# Meeting a Basic Surface: A Small Helical Binder on a CARD Domain

The target is a CARD domain-containing protein from Percomorphaceae, a large group of spiny-rayed fishes; the chain shown may be only one domain of it. CARD domains are small helical modules that typically mediate contacts between proteins.

Target sequence: ELKSKGKENKQKDKNIHFVECHRAALINRVSETGAILDKLREKDLISDENYDNVRGFKTTRNQMREILKIVTTKKGKDALYEILKGMKSLRPLMSELQGSQ

The binder is a 90-residue minibinder.

Starting binder sequence: QKLSKKEKEKLYKELTIEFFEKQFPSEEKLNKSLRIMLKNSEATAKFVISFSSYAKEKLSNIDFDEEDEKDLFNVFWDKFDYEEDKALAQ

Folding the sequences together gives this model.
């Protein structure tokens, strides 16, 4: 975010990714963090070490927080968004969040 | 100016605390704003953009790369999450 502060690049500075602006909902309402981790590893978006470390957190809230700390690039955040969107159990949540944009 | 990783972490924590105190002069206003941001993605986005602008200004004179940006925002989100948990406990 700060690295893109070049001269008058307002669009990039003002664009907050879906997973960031809905951070609270993802942390508080997504329990399927194990499945998300599995899919992130399948896509080579997290290392085996990162996978194990996140799995070690006792709560899904803390696991989601750790996932968000790992997927910091736009590519990673887009992949997380697509994973969330594709999970049947999260359809009601995702429909709600997409409608509140 | 070159700062160690530990010096940068301390700076990012101090900067984040200062930002929250500046934005929310009382615990009541902080808790109210956090509860709003739970349900309002535009409010969350504006808050994050405000922090980003504040940080750009305060960190303009240090060596700051992509790893630093990751570290800074992890500190910011740790503070945000802590305050959110407190607000919800009330």
């Amino acid at each position: 975010e700060l690295k893109s502060k070049g001269k008058e690049n307002k669009q990039k500075d003002k664009n907050i990714h879906f997973v960031e602006c809905h951070r609270a909902a993802l942390i508080n309402r997504v329990s399927e963090t194990g499945a998300i981790l599995d899919k992130l590893r399948e896509k080579d978006l997290i290392s085996d070490e990162n996978y194990d470390n996140v799995r070690g957190f006792k709560t899904t809230r803390n696991q989601m927080r750790e996932i968000l700390k790992i997927v910091t690039t736009k590519k990673g955040k887009d992949a997380l968004y697509e994973i969330l969107k594709g999970m049947k159990s999260l359809r009601p949540l995702m429909s709600e969040l997409q409608g509140s944009q | 100016q070159k700062l160690s990783k530990k010096e940068k972490e301390k700076l990012y924590k101090e900067l984040t605390i200062e930002f929250f105190e500046k934005q929310f002069p009382s615990e009541e206003k902080l808790n109210k704003s956090l509860r709003i941001m739970l349900k309002n993605s535009e409010a969350t986005a504006k808050f994050v953009i405000s922090f980003s602008s504040y940080a750009k200004e305060k960190l303009s004179n240090i060596d700051f790369d992509e790893e630093d940006e990751k570290d800074l925002f992890n500190v910011f989100w740790d503070k945000f999450d802590y305050e959110e948990d407190k607000a919800l406990a009330q």

The chemical problem is one of mixed character. Much of the target's site is basic, with Arg23, Arg61, Arg65 and Lys69 close to the binder. Beside these charges lie a greasy residue, Ile16, and a patch around Cys21 and His22. A binder has to deal with charge, grease and polar groups on one surface.

The starting design divides the work between two helices. On helix 3, the binder's Ser41 and Thr44 lie against the target's Cys21, with Ser41 also touching His22, while Ala45, Val48 and Ile49 cover Ile16. On helix 4, the binder's Asp78, Asp81 and Asp85 form salt bridges with the target's basic residues, Trp77 packs against Arg23, Asn74 against Lys69, and Lys70 against Thr72.

Every structure and ranking here is computed, not measured, and may be mistaken. Each trial alters the current lead, the highest-ranked design so far, and "higher" or "lower" refers to predicted binding.

## 1. Trial 1: F73K and D81F

Two swaps on helix 4, F73K and D81F, rank far lower than the starting design, which remains the current lead. Before the change, Phe73 has no steady contact with the target, while Asp81 pairs with the target's Arg23 and Arg65. The model finds no dependable placement for the variant, so its new contacts cannot be read. Phenylalanine carries no charge to offer two arginines, a likely part of the loss, though the trial cannot separate the swaps.

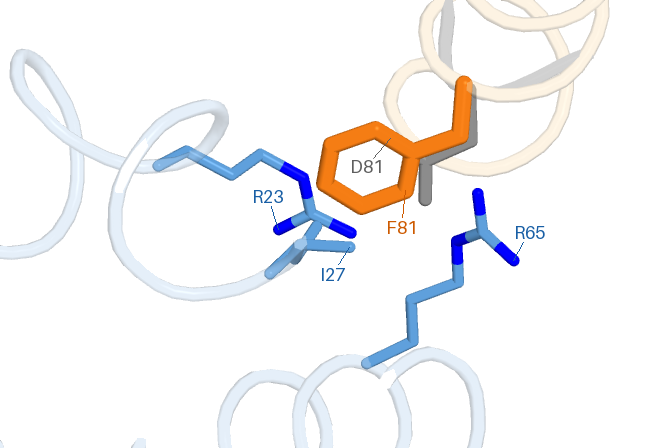
Close-up of D81F, with the old side chain gray, the new one orange and the target's Arg23, Ile27 and Arg65 blue; the variant is laid onto the earlier design's pose. The close-ups each come from a single predicted structure, whose polar contacts are dashed; only those that persist from model to model count as bonds in the text.

## 2. Trial 2: I49A

I49A, on helix 3, ranks lower, and the current lead stands. In the lead, the binder's Ile49 packs against the target's Ile16, one greasy side chain on another. With alanine the predicted pose is no longer reliable. The probable reason is size: alanine offers much less nonpolar surface to cover Ile16.

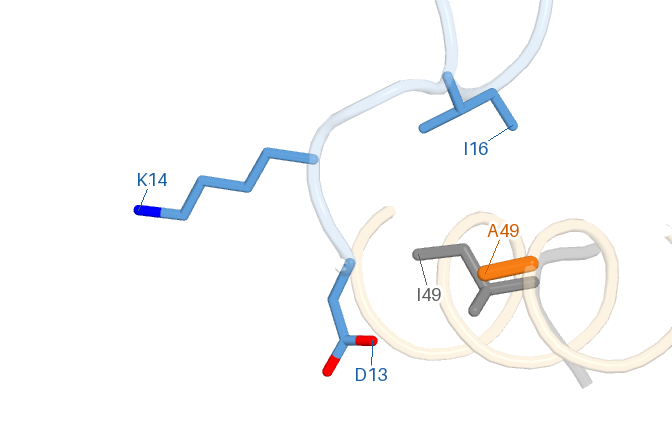
Close-up of I49A, with the target's Asp13, Lys14 and Ile16.

## 3. Trial 3: V48Y

V48Y, a swap about one helical turn along helix 3 from the binder's Thr44, ranks higher. It is carried forward in a new current lead. Val48 packs on the target's Ile16, yet Tyr48 makes no steady contact of its own. Instead the whole pose shifts: the binder's Phe73 now packs on the target's Glu20 and its Glu84 pairs with Arg61, while Ala45 lets go of Ile16. The gain may come from these changes elsewhere, since the new side chain's own contacts do not account for it.

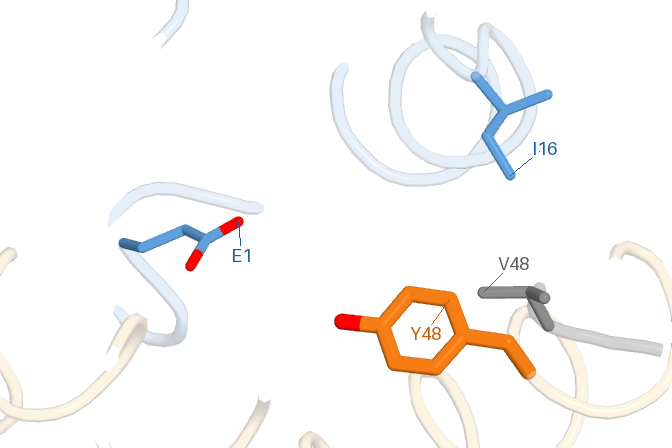
Close-up of V48Y, with the target's Glu1 and Ile16.

## 4. Trial 4: W77F

W77F trades one aromatic side chain on helix 4 for a smaller one. The variant ranks lower, leaving the lead unchanged. Both the original Trp77 and the new Phe77 pack against the target's Arg23, so the contact survives in kind. Phenylalanine's smaller ring, without tryptophan's polar NH, probably makes it a poorer partner there.

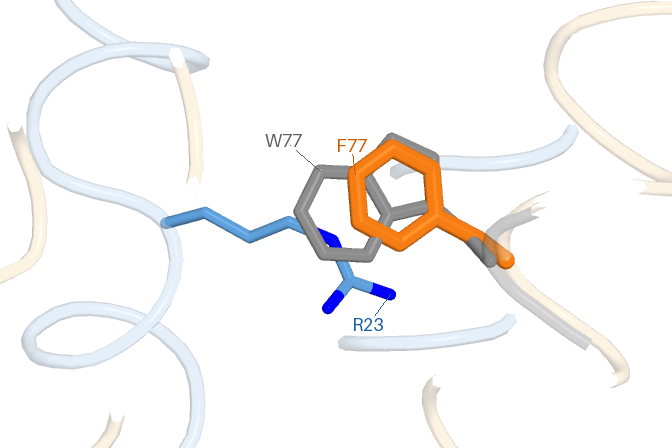
Close-up of W77F, with the target's Arg23.

## 5. Trial 5: K56F and N74H

K56F, on helix 3, and N74H, on helix 4, are tried together and rank far lower; neither is kept. In the current lead, the binder's Lys56 packs on the target's Asp13 and forms a salt bridge with it, and Asn74 packs on Lys69. The variant has no trustworthy pose. Phenylalanine cannot replace the charge pairing with Asp13, which may contribute, but the histidine could matter as much.

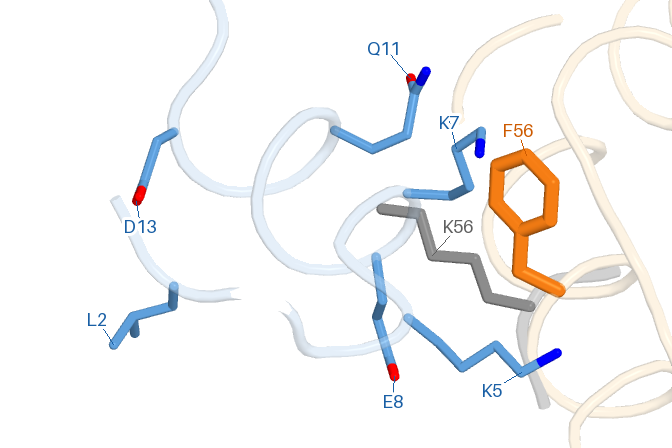
Close-up of K56F, with the target's Leu2, Lys5, Lys7, Glu8, Gln11 and Asp13.

## 6. Trial 6: M37Y and D78L

With M37Y on helix 2 and D78L on helix 4, the design falls far lower in the predicted ranking, and the lead holds. Met37 only grazes the target's Ala24, whereas Asp78 forms a salt bridge with Lys69. No clear placement emerges for the pair. Leucine has no charge with which to answer Lys69, a plausible source of harm, although the effect of M37Y is not isolated.

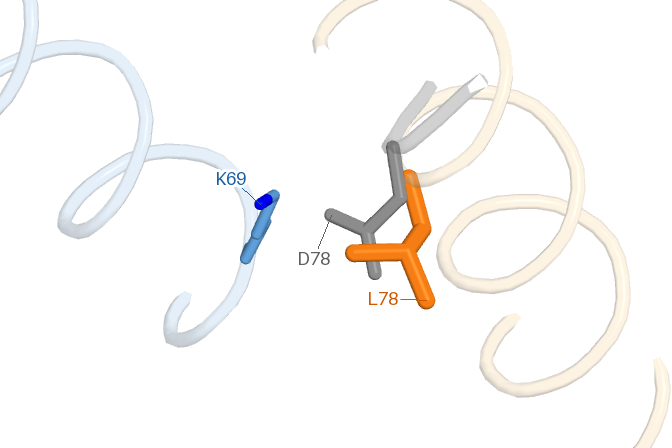
Close-up of D78L, with the target's Lys69.

## 7. Trial 7: D85E

D85E keeps the negative charge on helix 4 and lengthens the side chain by one carbon. It ranks far lower, so aspartate stays. In the lead, the binder's Asp85 forms salt bridges with both Arg61 and Arg65 of the target; after the swap, the prediction gives no firm pose in which to look for them. Since the charge is unchanged, the extra length is the likely difficulty.

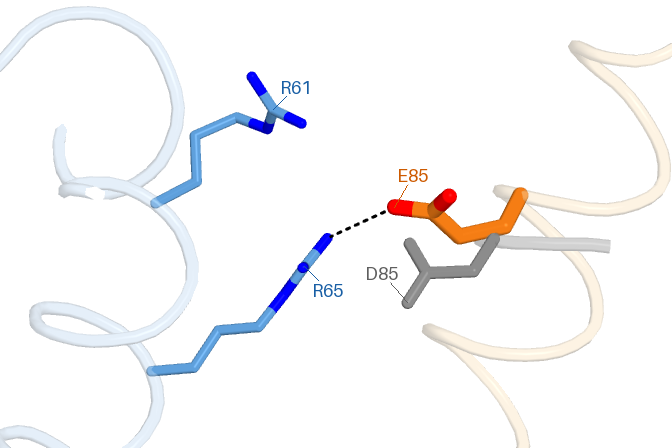
Close-up of D85E, with the target's Arg61 and Arg65.

## 8. Trial 8: E69K and E84D

Here helix 4 takes two swaps, E69K, which reverses a charge, and E84D, which shortens an acid. The pair ranks lower and is set aside. Position 69 has no steady target contact before or after. Position 84 keeps its salt bridges with the target's Arg61 and Arg65, and in a shifted pose the binder's Ser41 gains a hydrogen bond to His22. The listed contacts therefore do not explain the drop; an added positive charge facing a largely basic site may be one factor.

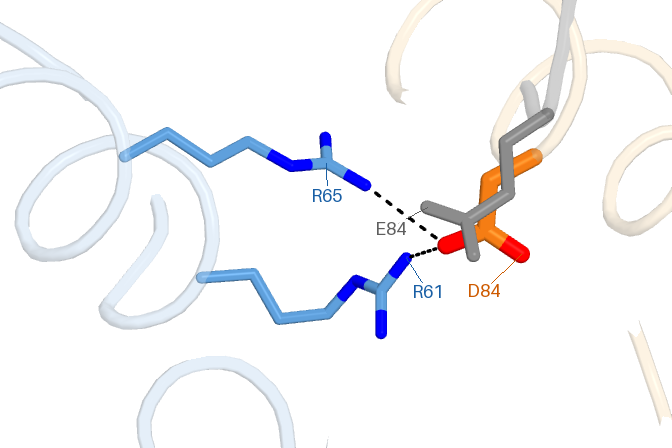
Close-up of E84D, with the target's Arg61 and Arg65.

## 9. Trial 9: S41A

S41A removes little more than a hydroxyl group from helix 3. The result ranks far lower, and serine is retained. Ser41 packs on the target's His22, and its side chain hydrogen-bonds to the backbone of Ala25. The alanine variant has no well-defined pose. Alanine cannot make that hydrogen bond, which is the simplest explanation for so large a fall.

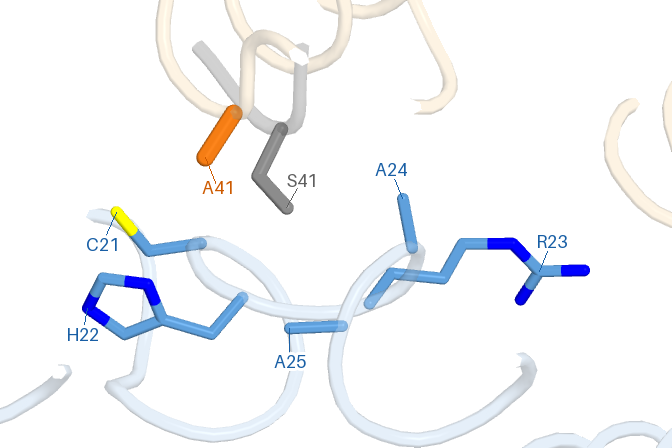
Close-up of S41A, with the target's Cys21, His22, Arg23, Ala24 and Ala25.

## 10. Trial 10: S41F and S60Q

The same helix 3 position now receives a large aromatic group, S41F, alongside S60Q in a loop. Together they rank far lower than the current lead, which is unchanged. Ser41 holds His22 and the backbone of Ala25, as before, while Ser60 merely brushes the target's Lys3. The model cannot place this variant with confidence. Phenylalanine is bulky and lacks the hydroxyl, so it probably suits the spot poorly, but S60Q may share the blame.

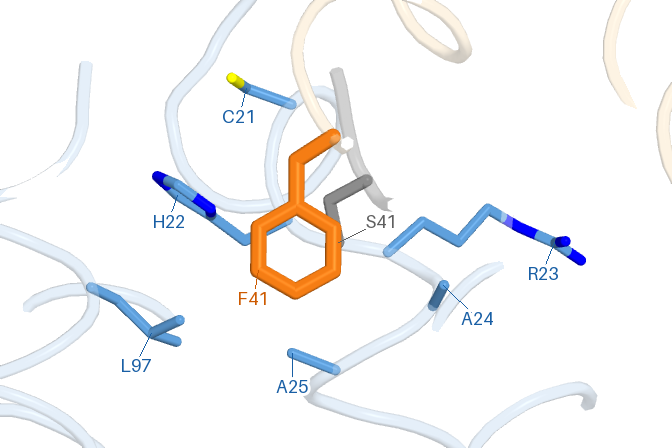
Close-up of S41F, with the target's Cys21, His22, Arg23, Ala24, Ala25 and Leu97.

## 11. Trial 11: S41W

S41W tests the largest natural side chain at this position, with no second swap to confuse matters. It too ranks far lower, and Ser41 remains in the lead. The contacts at stake are again the packing on the target's His22 and the hydrogen bond to Ala25's backbone, and again no convincing pose is predicted. Tryptophan is probably too big for a place where serine fits.

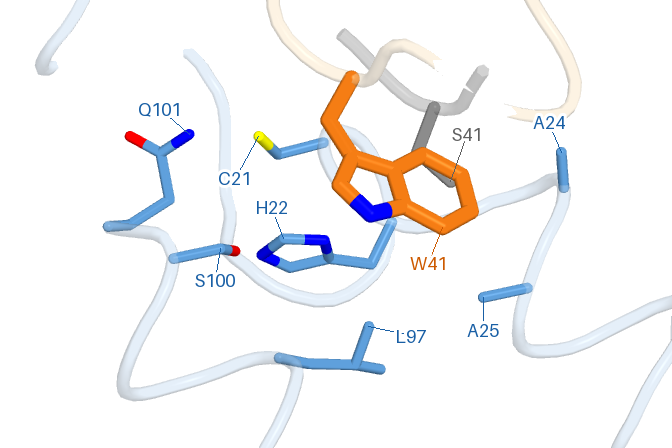
Close-up of S41W, with the target's Cys21, His22, Ala24, Ala25, Leu97, Ser100 and Gln101.

## 12. Trial 12: D78R

D78R reverses the charge at a helix 4 position. The variant ranks lower, and the lead keeps its aspartate. Asp78 forms a salt bridge with the target's Lys69. Arg78 packs on that same lysine, placing like charges close together, but finds a new partner in the target's Glu66; the binder's Asp81 also picks up a salt bridge with Lys69. These gains apparently do not make up for the repulsion between Arg78 and Lys69.

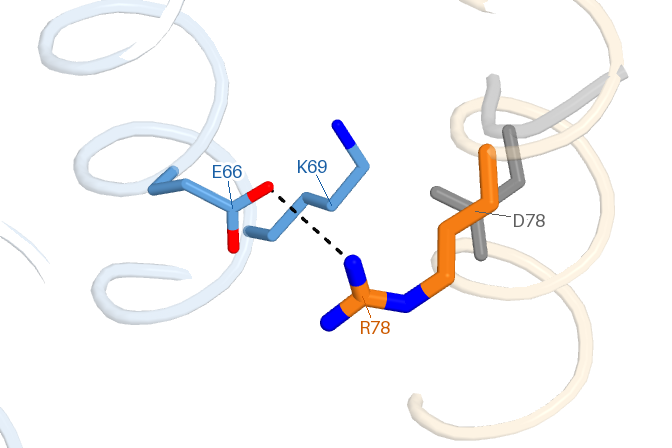
Close-up of D78R, with the target's Glu66 and Lys69.

## 13. Trial 13: F64L and D85N

F64L, in a loop, joins D85N, on helix 4. The combination ranks far lower, so neither swap is carried forward. Phe64 has no steady contact with the target, but Asp85 has salt bridges with Arg61 and Arg65. The variant's pose is too uncertain to interpret. Asparagine is close to aspartate in size but uncharged, so lost charge pairing is a reasonable suspect, with F64L's share unknown.

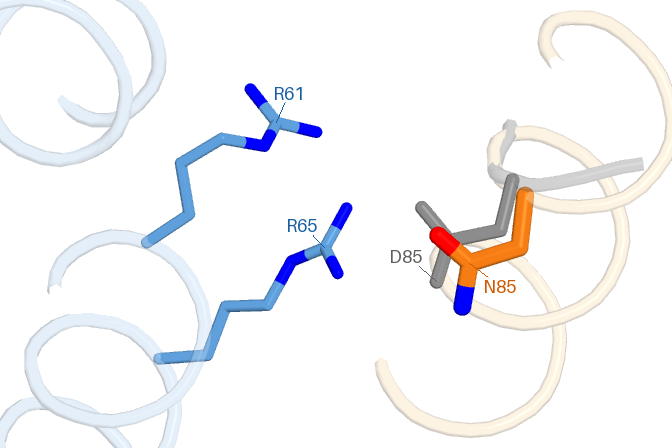
Close-up of D85N, with the target's Arg61 and Arg65; the variant is laid onto the earlier design's pose.

## 14. Trial 14: L15I and K70D

L15I, on helix 1, and K70D, on helix 4, are made together. They rank far lower, and the current lead survives intact. Leu15 has no steady target contact, while Lys70 packs on the target's Thr72. No reliable pose is predicted for the variant. Aspartate is much shorter than lysine and probably cannot maintain that packing, but the trial does not show which swap does the damage.

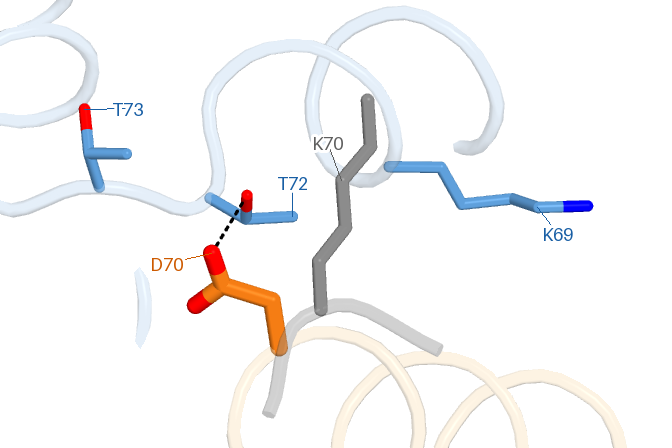
Close-up of K70D, with the target's Lys69, Thr72 and Thr73.

## 15. Trial 15: K70P and D85N

Proline now takes the place of Lys70, with asparagine again at position 85: K70P and D85N, both on helix 4. This design ranks far lower and is not kept. At stake are Lys70's packing on the target's Thr72 and Asp85's salt bridges with Arg61 and Arg65. The predicted placement is unsettled. Proline tends to disrupt helices, which may add to the cost of the missing acid, though the two effects cannot be divided.

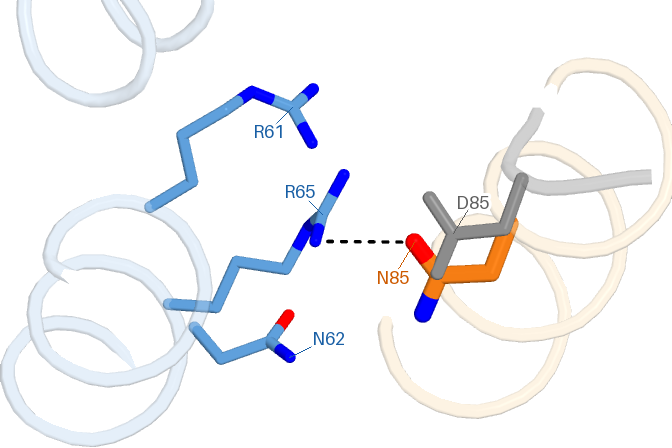
Close-up of D85N, with the target's Arg61, Asn62 and Arg65.

## 16. Trial 16: L38H and F80Y

L38H, on helix 2, and F80Y, on helix 4, each bring in a more polar side chain. The pair ranks far higher, and both swaps enter the new current lead. Leu38 only skims the target's Ala24, Asn28 and Arg61; at His38 the binder's backbone, not the imidazole, hydrogen-bonds to Asn28. Position 80 lightly touches Arg23 either way. Elsewhere, Tyr48 now packs on Ile16 and Glu20, and Ser41 gains a hydrogen bond to Ala24's backbone, while Phe73 loses Glu20 and Asp85 loses Arg61. The better covering of Ile16 may help, but credit cannot be assigned to either swap.

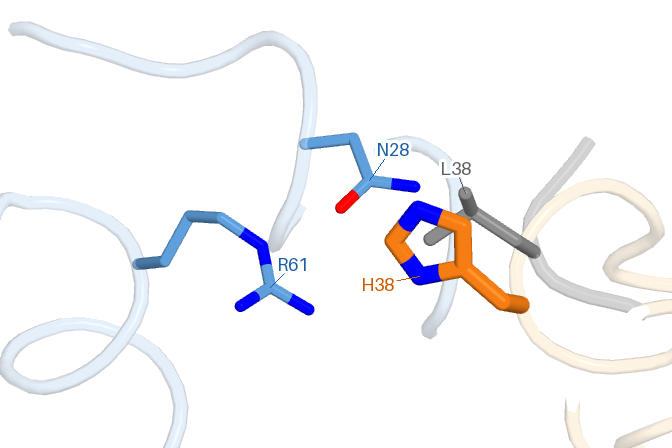
Close-up of L38H, with the target's Asn28 and Arg61.

## 17. Trial 17: K56Y

K56Y places an aromatic residue on helix 3, this time by itself. It ranks lower, and the lead keeps its lysine. In this lead Lys56 no longer has a steady target contact, and Tyr56 makes only a glancing one with the target's Lys12. Contacts this slight give no clear reason for the decline.

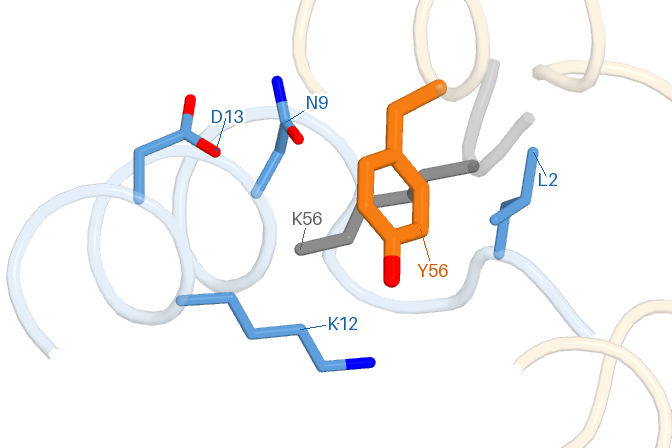
Close-up of K56Y, with the target's Leu2, Asn9, Lys12 and Asp13.

## 18. Trial 18: K56Y and K70G

K56Y returns, now accompanied by K70G on helix 4. The two rank far higher, and both are carried into a new current lead. Tyr56 lightly touches the target's Lys7 and Lys10, and Gly70 still grazes Thr72. As the pose shifts, the binder's Glu66 gains a side-chain hydrogen bond to the backbone of the target's Lys74, while Ser41 loses its bond to Ala24's backbone and Asp81 its salt bridge with Lys69. Because K56Y alone ranks lower, the gain depends on K70G or on the pairing; glycine's flexibility may ease the shift, but K70G alone is untested.

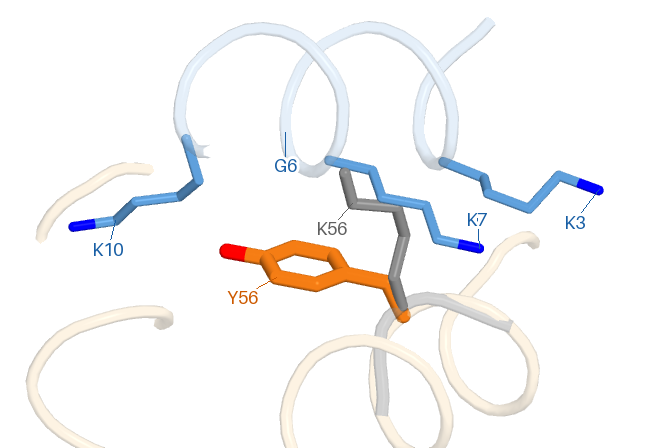
Close-up of K56Y, with the target's Lys3, Gly6, Lys7 and Lys10; the old binder is laid onto the new pose.

## 19. Trial 19: S60A

S60A trims a hydroxyl from a loop residue. It ranks about level with the current lead, which is left as it is. Ser60 packs on the target's Lys3; Ala60 packs on Lys5 instead, and the binder's backbone there hydrogen-bonds to Lys5. One modest set of contacts seems to replace another, which would fit the lack of change.

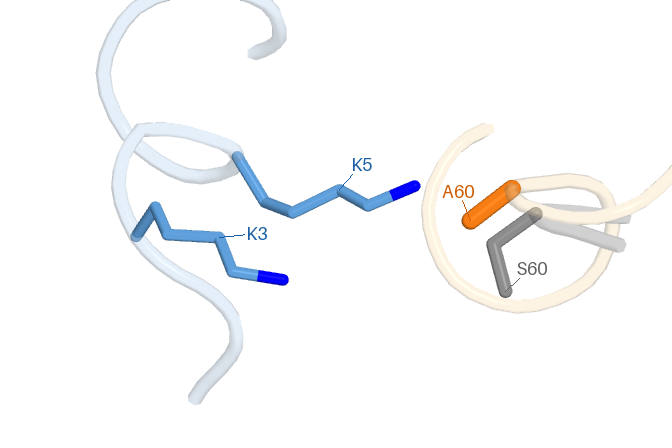
Close-up of S60A, with the target's Lys3 and Lys5.

## The design that emerges

The highest-ranked design overall is the lead from trial 18, predicted to bind far better than the start. It carries V48Y, L38H, F80Y, K56Y and K70G.

Final binder sequence: QKLSKKEKEKLYKELTIEFFEKQFPSEEKLNKSLRIMHKNSEATAKFYISFSSYAYEKLSNIDFDEEDEGDLFNVFWDKYDYEEDKALAQ

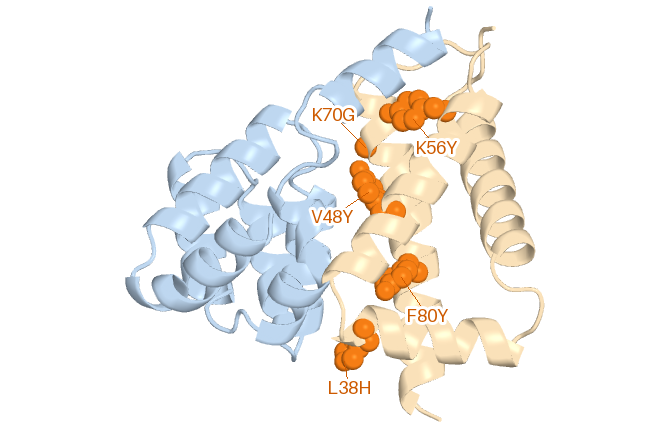
The whole final complex, with the target pale blue, the binder pale orange and the side chains that differ from the start shown as orange spheres.

## What this target wants from a binder

The predictions favor a row of acids on helix 4 facing the target's basic residues. In the final model, the binder's Asp78 pairs with Lys69, Asp81 with Arg23 and Arg65, Glu84 with Arg61 and Arg65, and Asp85 with Arg65. Position 85 appears strict: lengthening the acid alone ranks far lower, and both designs with the uncharged asparagine also fall, though each carries another swap. At position 78, reversing the charge is unfavorable by itself, and leucine fares badly in a pair. Replacing Asp81 has been tried only alongside F73K, so its own weight is less certain.

On helix 3, the predictions favor serine at position 41, small and able to hydrogen-bond to the target's backbone. Alanine and tryptophan each rank far lower alone, and phenylalanine does so in a pair. Nearby, Ile49 and Tyr48 cover the target's Ile16, and cutting Ile49 back to alanine is best avoided. Trp77, on helix 4, is preferred to phenylalanine against Arg23.

Other lessons are looser. Tyrosine at position 56 is favored only together with glycine at position 70, where aspartate and proline appear in designs that fall, each beside another swap. His38 and Tyr80 arrive together, so their separate worth is unknown. Position 60 tolerates serine or alanine about equally.

The broad advice is to match the basic patch with acids of suitable length, keep greasy cover over Ile16, and leave the spot by His22 and Ala25 to a small polar residue. What the predictions disfavor is bulk at position 41 and lost or reversed charge opposite the target's arginines and Lys69.